# Fitting a nanobody to ribosomal protein S18-alanine N-acetyltransferase

A surface that mixes charged side chains with small nonpolar ones poses a double problem: a binder must cover the nonpolar patches while compensating any charge it takes out of water. This site on the bacterial ribosomal protein S18-alanine N-acetyltransferase offered such a mixture, with an alanine-rich helix flanked by strands and charged loops. All structures and outcomes described here were computed, not measured.

Target sequence: MRGQSVMPYALRPMGPHDIDQVAAMEREAFPTLWPPTSYRRELKNRVAEYLVCVHEGEFVTVTPPRRTRLLRLFSRRNKPTAPLQVPLLVGFVGLWYQAGDAHIVSIAVREEYRRRGLGELLLIGAVEMATRRGQQVVTLEVRASNDAAQALYAKYGFSQTGLRPRYYADNHEDAVIMTSDQLGSAEYDALFAGLRKAFEERHGEATREYL

Starting nanobody: EVQLVESGGGLVQPGGSLRLSCAASGFSFNKYYSIHWVRRAPGKGEELVARILPIVGTTYYADSVKGRFTISADISKNTAYLQMNSLRVEDTAVYYCARAEIDPSDIDSPPEFDHWGQGTLVTVSS

Predicted starting complex, target first:
């Protein structure tokens, strides 16, 4: 009788209306990153795919795009466009595809939404997306000090495959390179299926949509 | 009951070596826990020295000890070790073993230490 648990979260592809919230989450998660990522350019990047985690039933009000300078010259009495409500985003993950590998280039969860399984949900989404694209493995860099992320990746069949000394510019911290087992292998598919089932039993079901 | 018992401290000359042990009971290194060595020198705050995540095998070191200290774990003995080589006077401190429980469904949660050992004194002096 526990199969009725449903998370109030879903994954879907990132769209243009998500850019402001994703950029804000990037600033929160990676405050020393410079220059900031251009998500407008990332959405046009043919080798990139991004997922966002939405909080179903929660919305934020966004300001309509600013008028151009030409539109401002025509009238100061232009009525503002109505506020637009969009779903609250609580996390995101980005992949770049190169040479048969899917690289997680960013993954973040809003600070106030941690401890809810959303990091694991985003990783599940990234692996599913990479598998749909026929990638061989998923790989990433992670701070040597980030216990939580390393434990999560190891749980999902990633192992250390390298080290980049002094990789992070802010504090010259090493990056651990972690790489999944072969996507689509019988062994990995069984592990991943079991982990997804365990996730759903612990946290509830979450809808995931891909392009 | 969770317990962490440090041993191996003592007096050593500069340039010498010591090996600290942290014997754990009441939990398993074969679960998602990280083990940290933290030191406190007189008149100074706590400094994270080294960390191991035994189930994954990954390690982290403070810049002040990198290349001189090695953290390791023996899962079968439920014991973590800190090999300290090329010891300096500024390494003099009480060394504590600390545990943090890791939730492998998060990506950004900092470790929160929930259990500490009693400490073992390391004195580096000629």
């Amino acid at each position: 009788m526990r199969g009725q648990s449903v998370m109030p979260y879903a994954l879907r592809p990132m769209g243009p209306h998500d850019i402001d919230q994703v950029a804000a989450m990037e600033r929160e998660a990676f405050p020393t990153l410079w220059p900031p990522t251009s998500y407008r350019r990332e959405l046009k990047n043919r080798v990139a795919e991004y997922l966002v985690c939405v909080h179903e039933g929660e919305f934020v009000t966004v300001t309509p795009p600013r008028r151009t300078r030409l539109l401002r010259l025509f009238s100061r009495r232009n009525k503002p466009t109505a506020p637009l409500q969009v779903p609250l985003l609580v996390g995101f993950v980005g992949l770049w595809y190169q040479a048969g590998d899917a690289h997680i280039v960013s993954i973040a969860v809003r600070e106030e939404y941690r401890r809810r399984g959303l990091g694991e949900l985003l990783l599940i989404g990234a692996v599913e997306m990479a598998t749909r694209r026929g990638q061989q493995v998923v790989t990433l860099e992670v701070r040597a000090s980030n216990d939580a992320a390393q434990a999560l990746y190891a749980k999902y069949g990633f192992s250390q495959t390298g080290l980049r000394p002094r990789y992070y510019a802010d504090n010259h911290e090493d990056a651990v390179i972690m790489t999944s087992d072969q996507l689509g292998s019988a062994e990995y598919d069984a592990l991943f299926a079991g982990l997804r089932k365990a996730f759903e039993e612990r946290h509830g079901e979450a809808t995931r949509e891909y392009l | 009951e969770v317990q962490l018992v440090e041993s191996g401290g003592g007096l050593v000359q500069p340039g010498g070596s010591l090996r600290l042990s942290c014997a754990a009971s009441g939990f398993s290194f074969n679960k998602y826990y990280s083990i940290h060595w933290v030191r406190r020198a007189p008149g100074k705050g706590e400094e994270l020295v080294a960390r191991i995540l035994p189930i994954v095998g990954t390690t982290y070191y403070a810049d002040s000890v990198k290349g001189r200290f090695t953290i390791s774990a023996d899962i079968s003995k439920n014991t973590a070790y800190l090999q300290m080589n090329s010891l300096r006077v500024e390494d003099t401190a009480v060394y504590y073993c600390a545990r943090a429980e890791i939730d492998p469904s998060d990506i950004d949660s900092p470790p929160e230490f929930d259990h500490w050992g009693q400490g073992t004194l390391v004195t580096v002096s000629s």

Residues are numbered sequentially along each chain, not by an antibody scheme, and belong to the binder unless marked as the target's. Each round edited the best design so far, called the incumbent.

1. The edit I102V shortened a CDR3 side chain that lay against target D147, A148 and A151. Once it was made, the binder was predicted to grip about as tightly as the incumbent, which stayed. Valine kept target D147 and A148 but lost A151, suggesting that this contact contributed little.

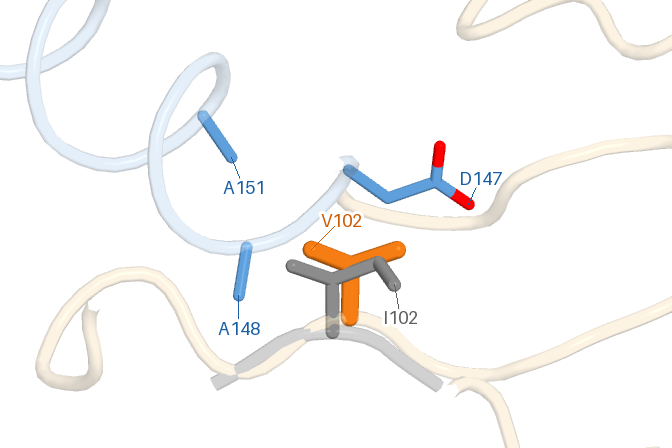
I102V, with the old side chain gray, the new one orange, and target D147, A148 and A151 blue. Each close-up shows one of several predicted models, with close polar atoms joined by dashes; the text counts only contacts that most of the models share.

2. Y32F+R51S altered a CDR1 tyrosine resting on target A151 and a CDR2 arginine that salt-bridged target D147 and hydrogen-bonded to the target A144 backbone. In a word, the prediction was worse, and by far. The variant could not be placed reliably. Losing the salt bridge was a plausible cause, though Y32F was not tested separately.

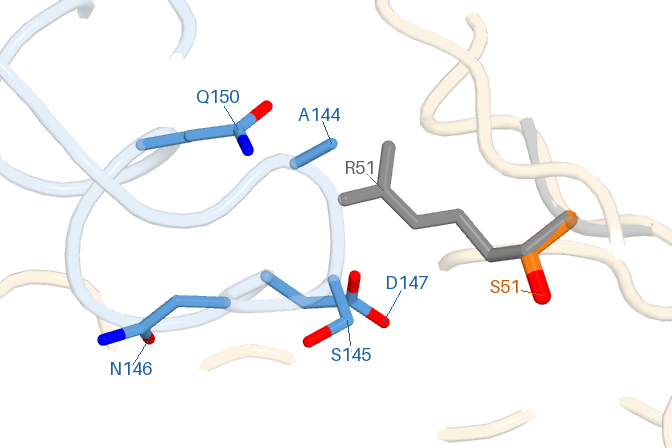
R51S, overlaid on the earlier pose, near target A144 and D147.

3. S34T+V56I+S105T changed a CDR1 serine hydrogen-bonded to target D147, a CDR2 valine against target A154 and a CDR3 serine against target E120. What it produced was much weaker predicted binding, with no dependable binding geometry. Each edit added bulk, and any might have crowded the interface.

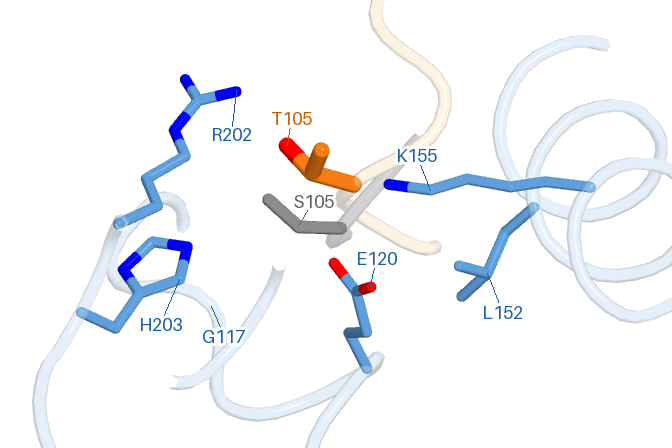
S105T near target E120, K155 and R202.

4. V56M+P111K replaced the valine on target A154 and a CDR3 proline that grazed target D147. When it was introduced, predicted binding declined sharply. M56 additionally reached target M178, and K111 salt-bridged target D147. These gains did not explain the decline; losing proline's restraint on the loop may have mattered.

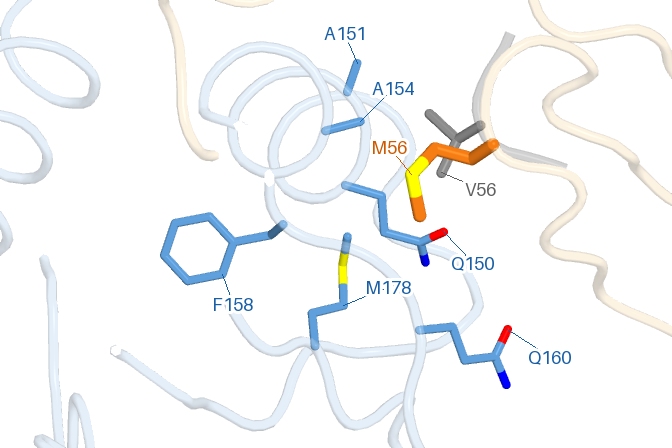
V56M near target A154 and M178.

5. R51M+S105N+D106S changed the arginine paired with target D147, the serine on target E120 and a CDR3 aspartate lying loosely near target R114 and R115. With these edits, the modelled binder appeared to bind far less tightly, and its placement was uncertain. Removing either charge could have spoiled the electrostatic match.

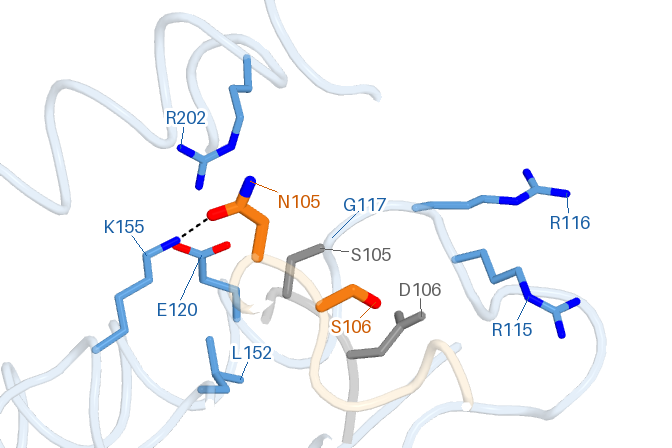
S105N+D106S near target R115, E120 and K155.

6. R51K exchanged one positive side chain for another where arginine engaged target D147 and the target A144 backbone. Relative to the incumbent, predicted binding improved, and the edit was carried forward. Lysine kept those interactions, while L53 and V56 eased away from target A151 and A154, respectively. The contacts offered no clear reason for the gain.

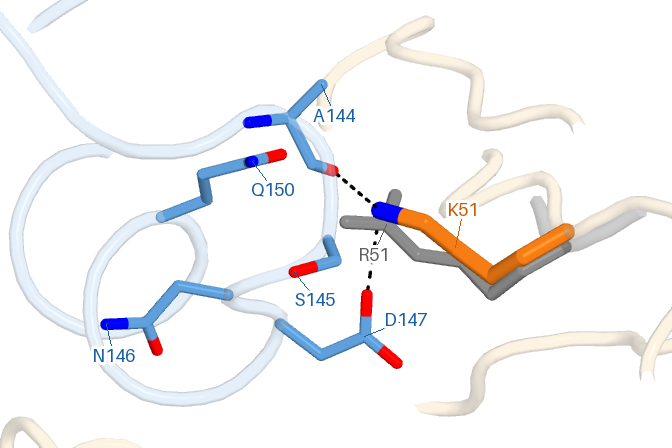
R51K near target A144 and D147.

7. I102R+D106T replaced the isoleucine on target D147, A148 and A151 and the aspartate now hydrogen-bonded to the target R115 backbone. Once it was made, the binder was expected to grip far more loosely. No reliable complex emerged. Arginine may have been too large and polar for the alanine patch, although D106T could also have contributed.

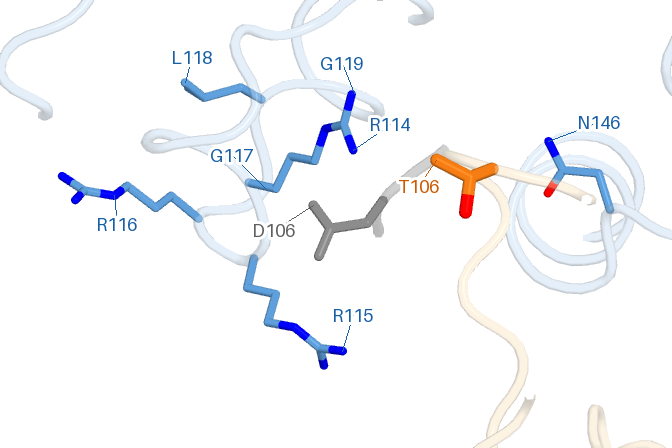
D106T, overlaid on the earlier pose, near target R114, R115 and R116.

8. K51R+I107F restored arginine opposite target D147 and enlarged binder I107, a CDR3 residue that touched target I107, A108 and G119 and made a backbone hydrogen bond to target N146. The predicted result, in a word, was worse. F107 added target V109, A149 and L152, but E112 lost its salt bridge to target R115. Undoing R51K might alone have explained the decline.

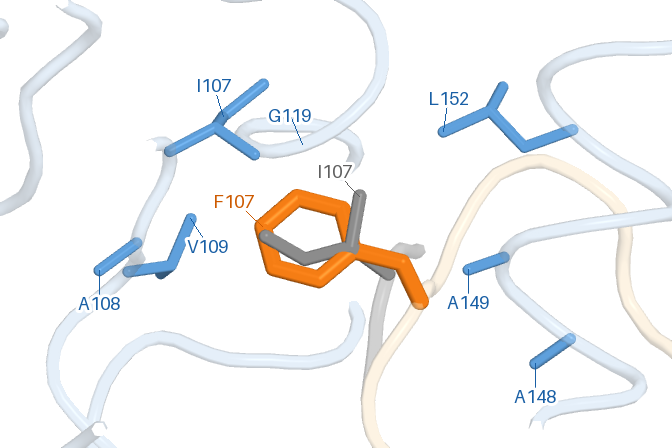
I107F near target I107, V109, A149 and L152.

9. K51R+I55L+D108Y combined the same reversal with edits to a CDR2 isoleucine lacking steady target contact and a CDR3 aspartate salt-bridged to target R114. What it produced was essentially unaltered predicted binding, so the incumbent stayed. Y108 lay against target V109 and R114 and hydrogen-bonded to the former's backbone, while L55 remained uninvolved. Tyrosine may have offset the cost of R51.

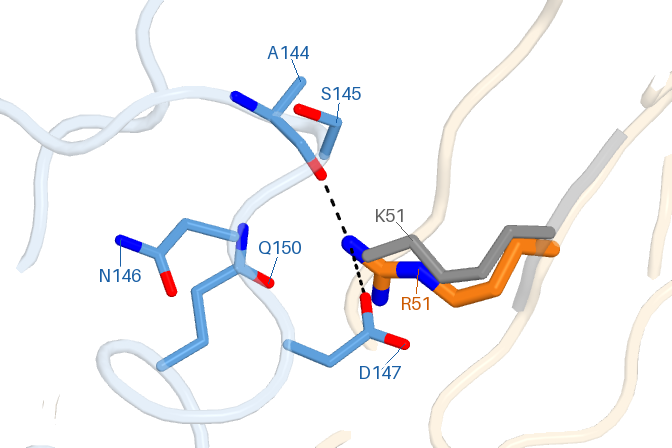
K51R near target A144 and D147.

10. I102W+S105Y put aromatic rings in place of the isoleucine on the target helix and the serine that shared a backbone hydrogen bond with target E120. When it was introduced, computed binding declined steeply, leaving no trustworthy placement. Tryptophan, like arginine, may have overfilled position 102, but the tyrosine's share was unknown.

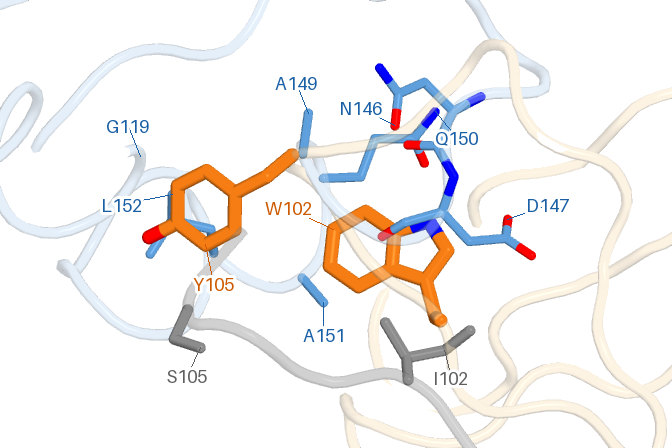
I102W+S105Y, overlaid on the earlier pose, near target D147, A151 and L152.

11. G57V+D106P+I107R altered a CDR2 glycine skimming target Q160, the aspartate on target R115 and the isoleucine against target I107, A108 and G119. With these edits, the binder appeared much weaker in the prediction and found no convincing orientation. Burying a charge at 107 or restricting the backbone at 57 or 106 could each have been costly.

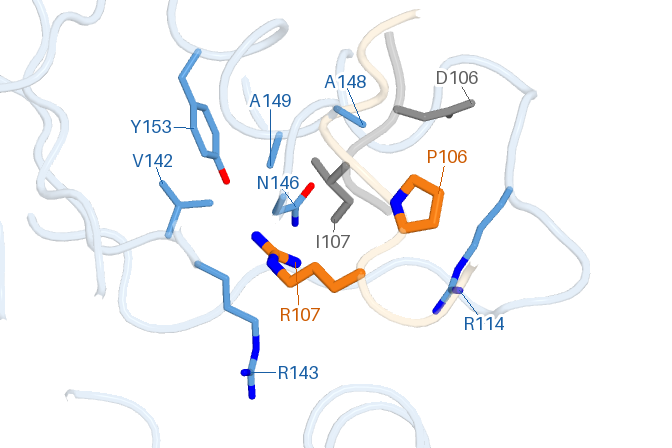
D106P+I107R, overlaid on the earlier pose, near target R114, N146 and Y153.

12. P104M replaced a CDR3 proline seated against target A151 and K155. Relative to the incumbent, predicted binding deteriorated. Methionine kept those contacts and added target L152, while neighboring S105 stopped resting on target E120 and gained a backbone hydrogen bond to target G117. Proline probably helped hold a favorable loop shape.

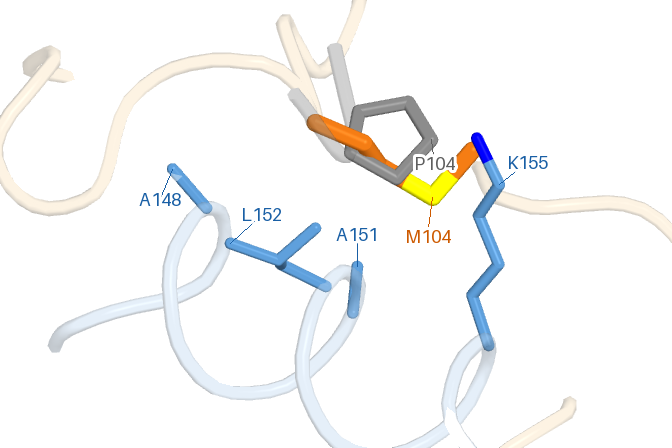
P104M near target A151, L152 and K155.

13. S34I+V56T changed the serine bonded to target D147 and the valine now only brushing target Q150, A154 and M178. Once it was made, the binder was predicted to grip far more loosely, and its position was unresolved. As in round 3, a branched residue at 34 may have crowded target D147, though position 56 changed both times.

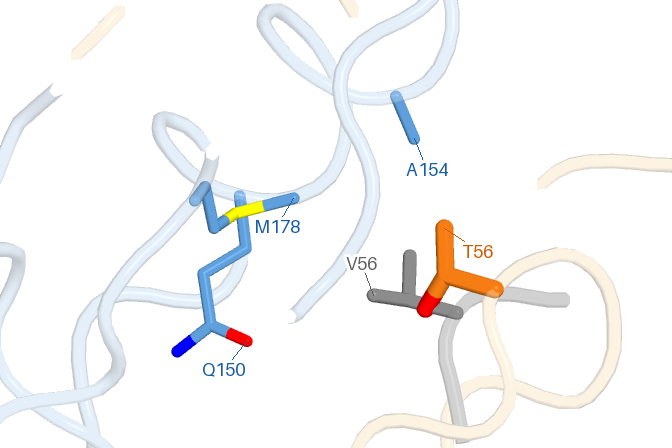
V56T near target Q150, A154 and M178.

14. S105H+I107M+D108Y rebuilt the CDR3 stretch in which serine met target E120, isoleucine met target I107, A108, G119 and N146, and aspartate paired with target R114. In a word, the prediction was better, and all three edits were kept. H105 hydrogen-bonded to target K155 and leaned on target R202. M107 gave up target A108 and N146 but reached target A149, L152 and Y153, while Y108 again bonded to the target V109 backbone. Flexible methionine plausibly suited this largely nonpolar pocket, but no single edit could be credited.

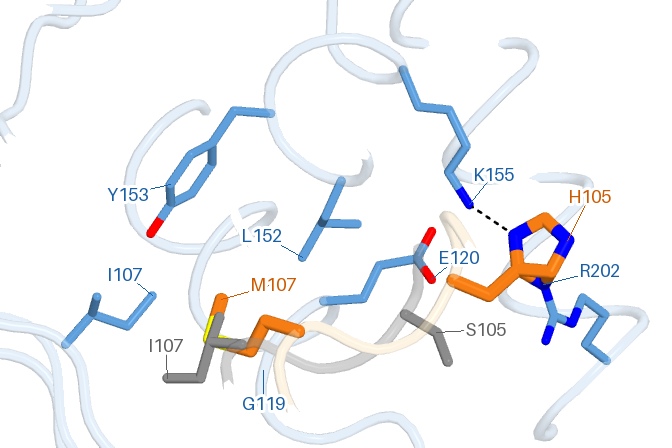
S105H+I107M near target L152, Y153, K155 and R202.

15. K51R+H105T+M107I replaced the lysine on target A144 and D147, the histidine on target K155 and R202, and the methionine in the pocket. What it produced was far weaker predicted binding. R51 kept the salt bridge but lost the bond to target A144, T105 made only glancing contacts, and binder I107 regained target N146 but missed target G119, L152 and Y153. The losses probably added up.

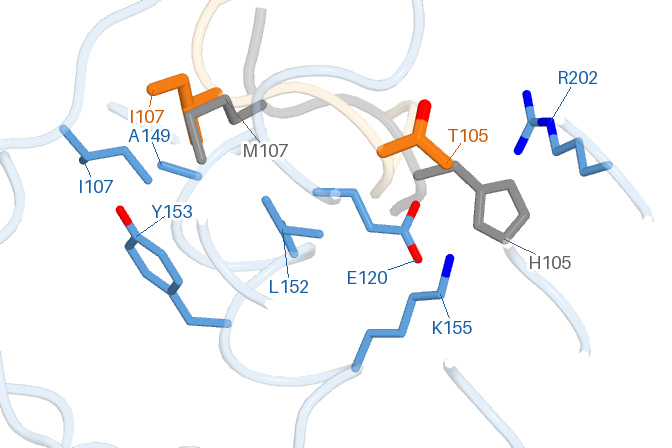
H105T+M107I near target L152, Y153, K155 and R202.

16. L53W+T59E changed CDR2 residues in only faint contact, leucine with target D147, Q150 and A151, and threonine with target A144. When it was introduced, predicted binding declined greatly. W53 pressed on target D147 and A151, while E59 stayed peripheral. Although D106 gained a bond to the target R115 backbone, Y32, S34 and M107 lost target A151, D147 and Y153, respectively. The large ring may have displaced useful neighbors.

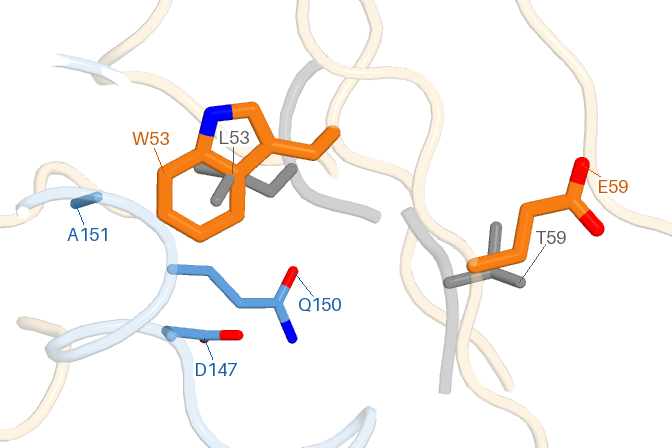
L53W+T59E near target D147, Q150 and A151.

17. S109D+P110E placed acids at a CDR3 serine hydrogen-bonded to target R115 and a proline that skimmed the same arginine. With these edits, the modelled binder appeared to bind more tightly, and it became the incumbent. Both acids only brushed target R115, so direct contacts did not explain the gain. Longer-range attraction to the target's arginine-rich loop was one possibility.

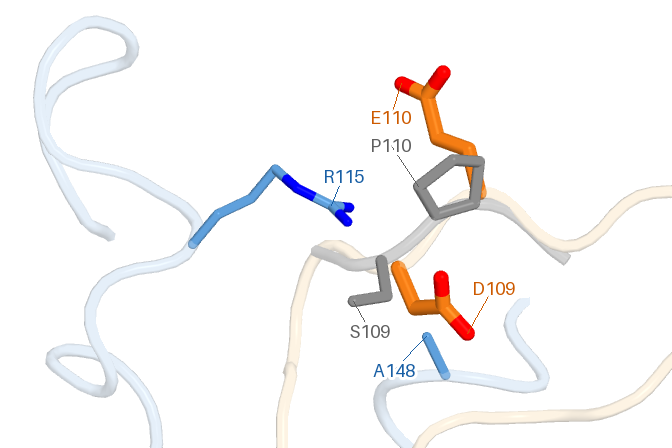
S109D+P110E near target R115 and A148.

18. K51V+D106K replaced the lysine salt-bridged to target D147 and the aspartate by now salt-bridged to target R115. Relative to the incumbent, predicted binding deteriorated severely, and no credible complex was obtained. Valine could not pair with an acid, and K106 was likely repelled by the target's arginines.

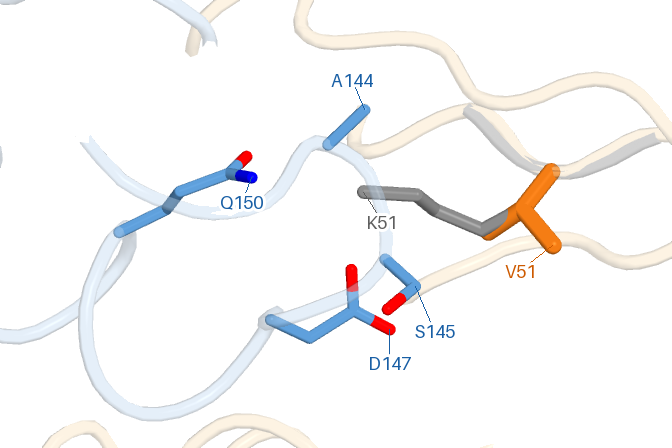
K51V, overlaid on the earlier pose, near target A144 and D147.

The best design came from round 17 and carried R51K+S105H+I107M+D108Y+S109D+P110E. It was predicted to bind far better than the starting nanobody, with a confidently modelled interface.

Final sequence: EVQLVESGGGLVQPGGSLRLSCAASGFSFNKYYSIHWVRRAPGKGEELVAKILPIVGTTYYADSVKGRFTISADISKNTAYLQMNSLRVEDTAVYYCARAEIDPHDMYDEPEFDHWGQGTLVTVSS

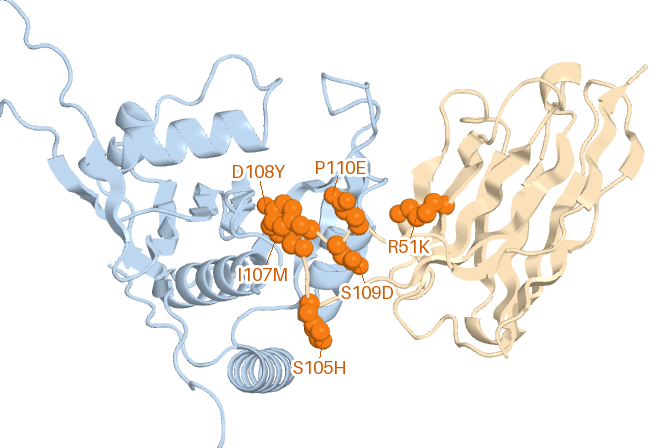
The final complex, with the target pale blue, the binder pale orange and side chains that differ from the start as orange spheres.

The predictions favor a positive residue at 51, lysine over arginine, and a small hydrogen-bonding serine at 34, both facing target D147. Around target A151 they favor a modest aliphatic side chain at 102 and proline at 104. The favored design also retains Y32 on target A151, V56 on target A154, T58 on target Q150, Y60 on target A144 and K66 opposite target D174, though the last three were never varied.

Farther along CDR3, the predictions favor aspartate at 106 facing target R115, together with two combinations. One is histidine at 105 toward target K155, methionine at 107 in the nonpolar pocket and tyrosine at 108 against target V109; the other is a pair of acids at 109 and 110. They disfavor designs with an uncharged residue at 51, no acid at 106, a positive charge at 107, or added bulk at 34, 53, 56 or 102, although all of these warnings rest on edits made in combination.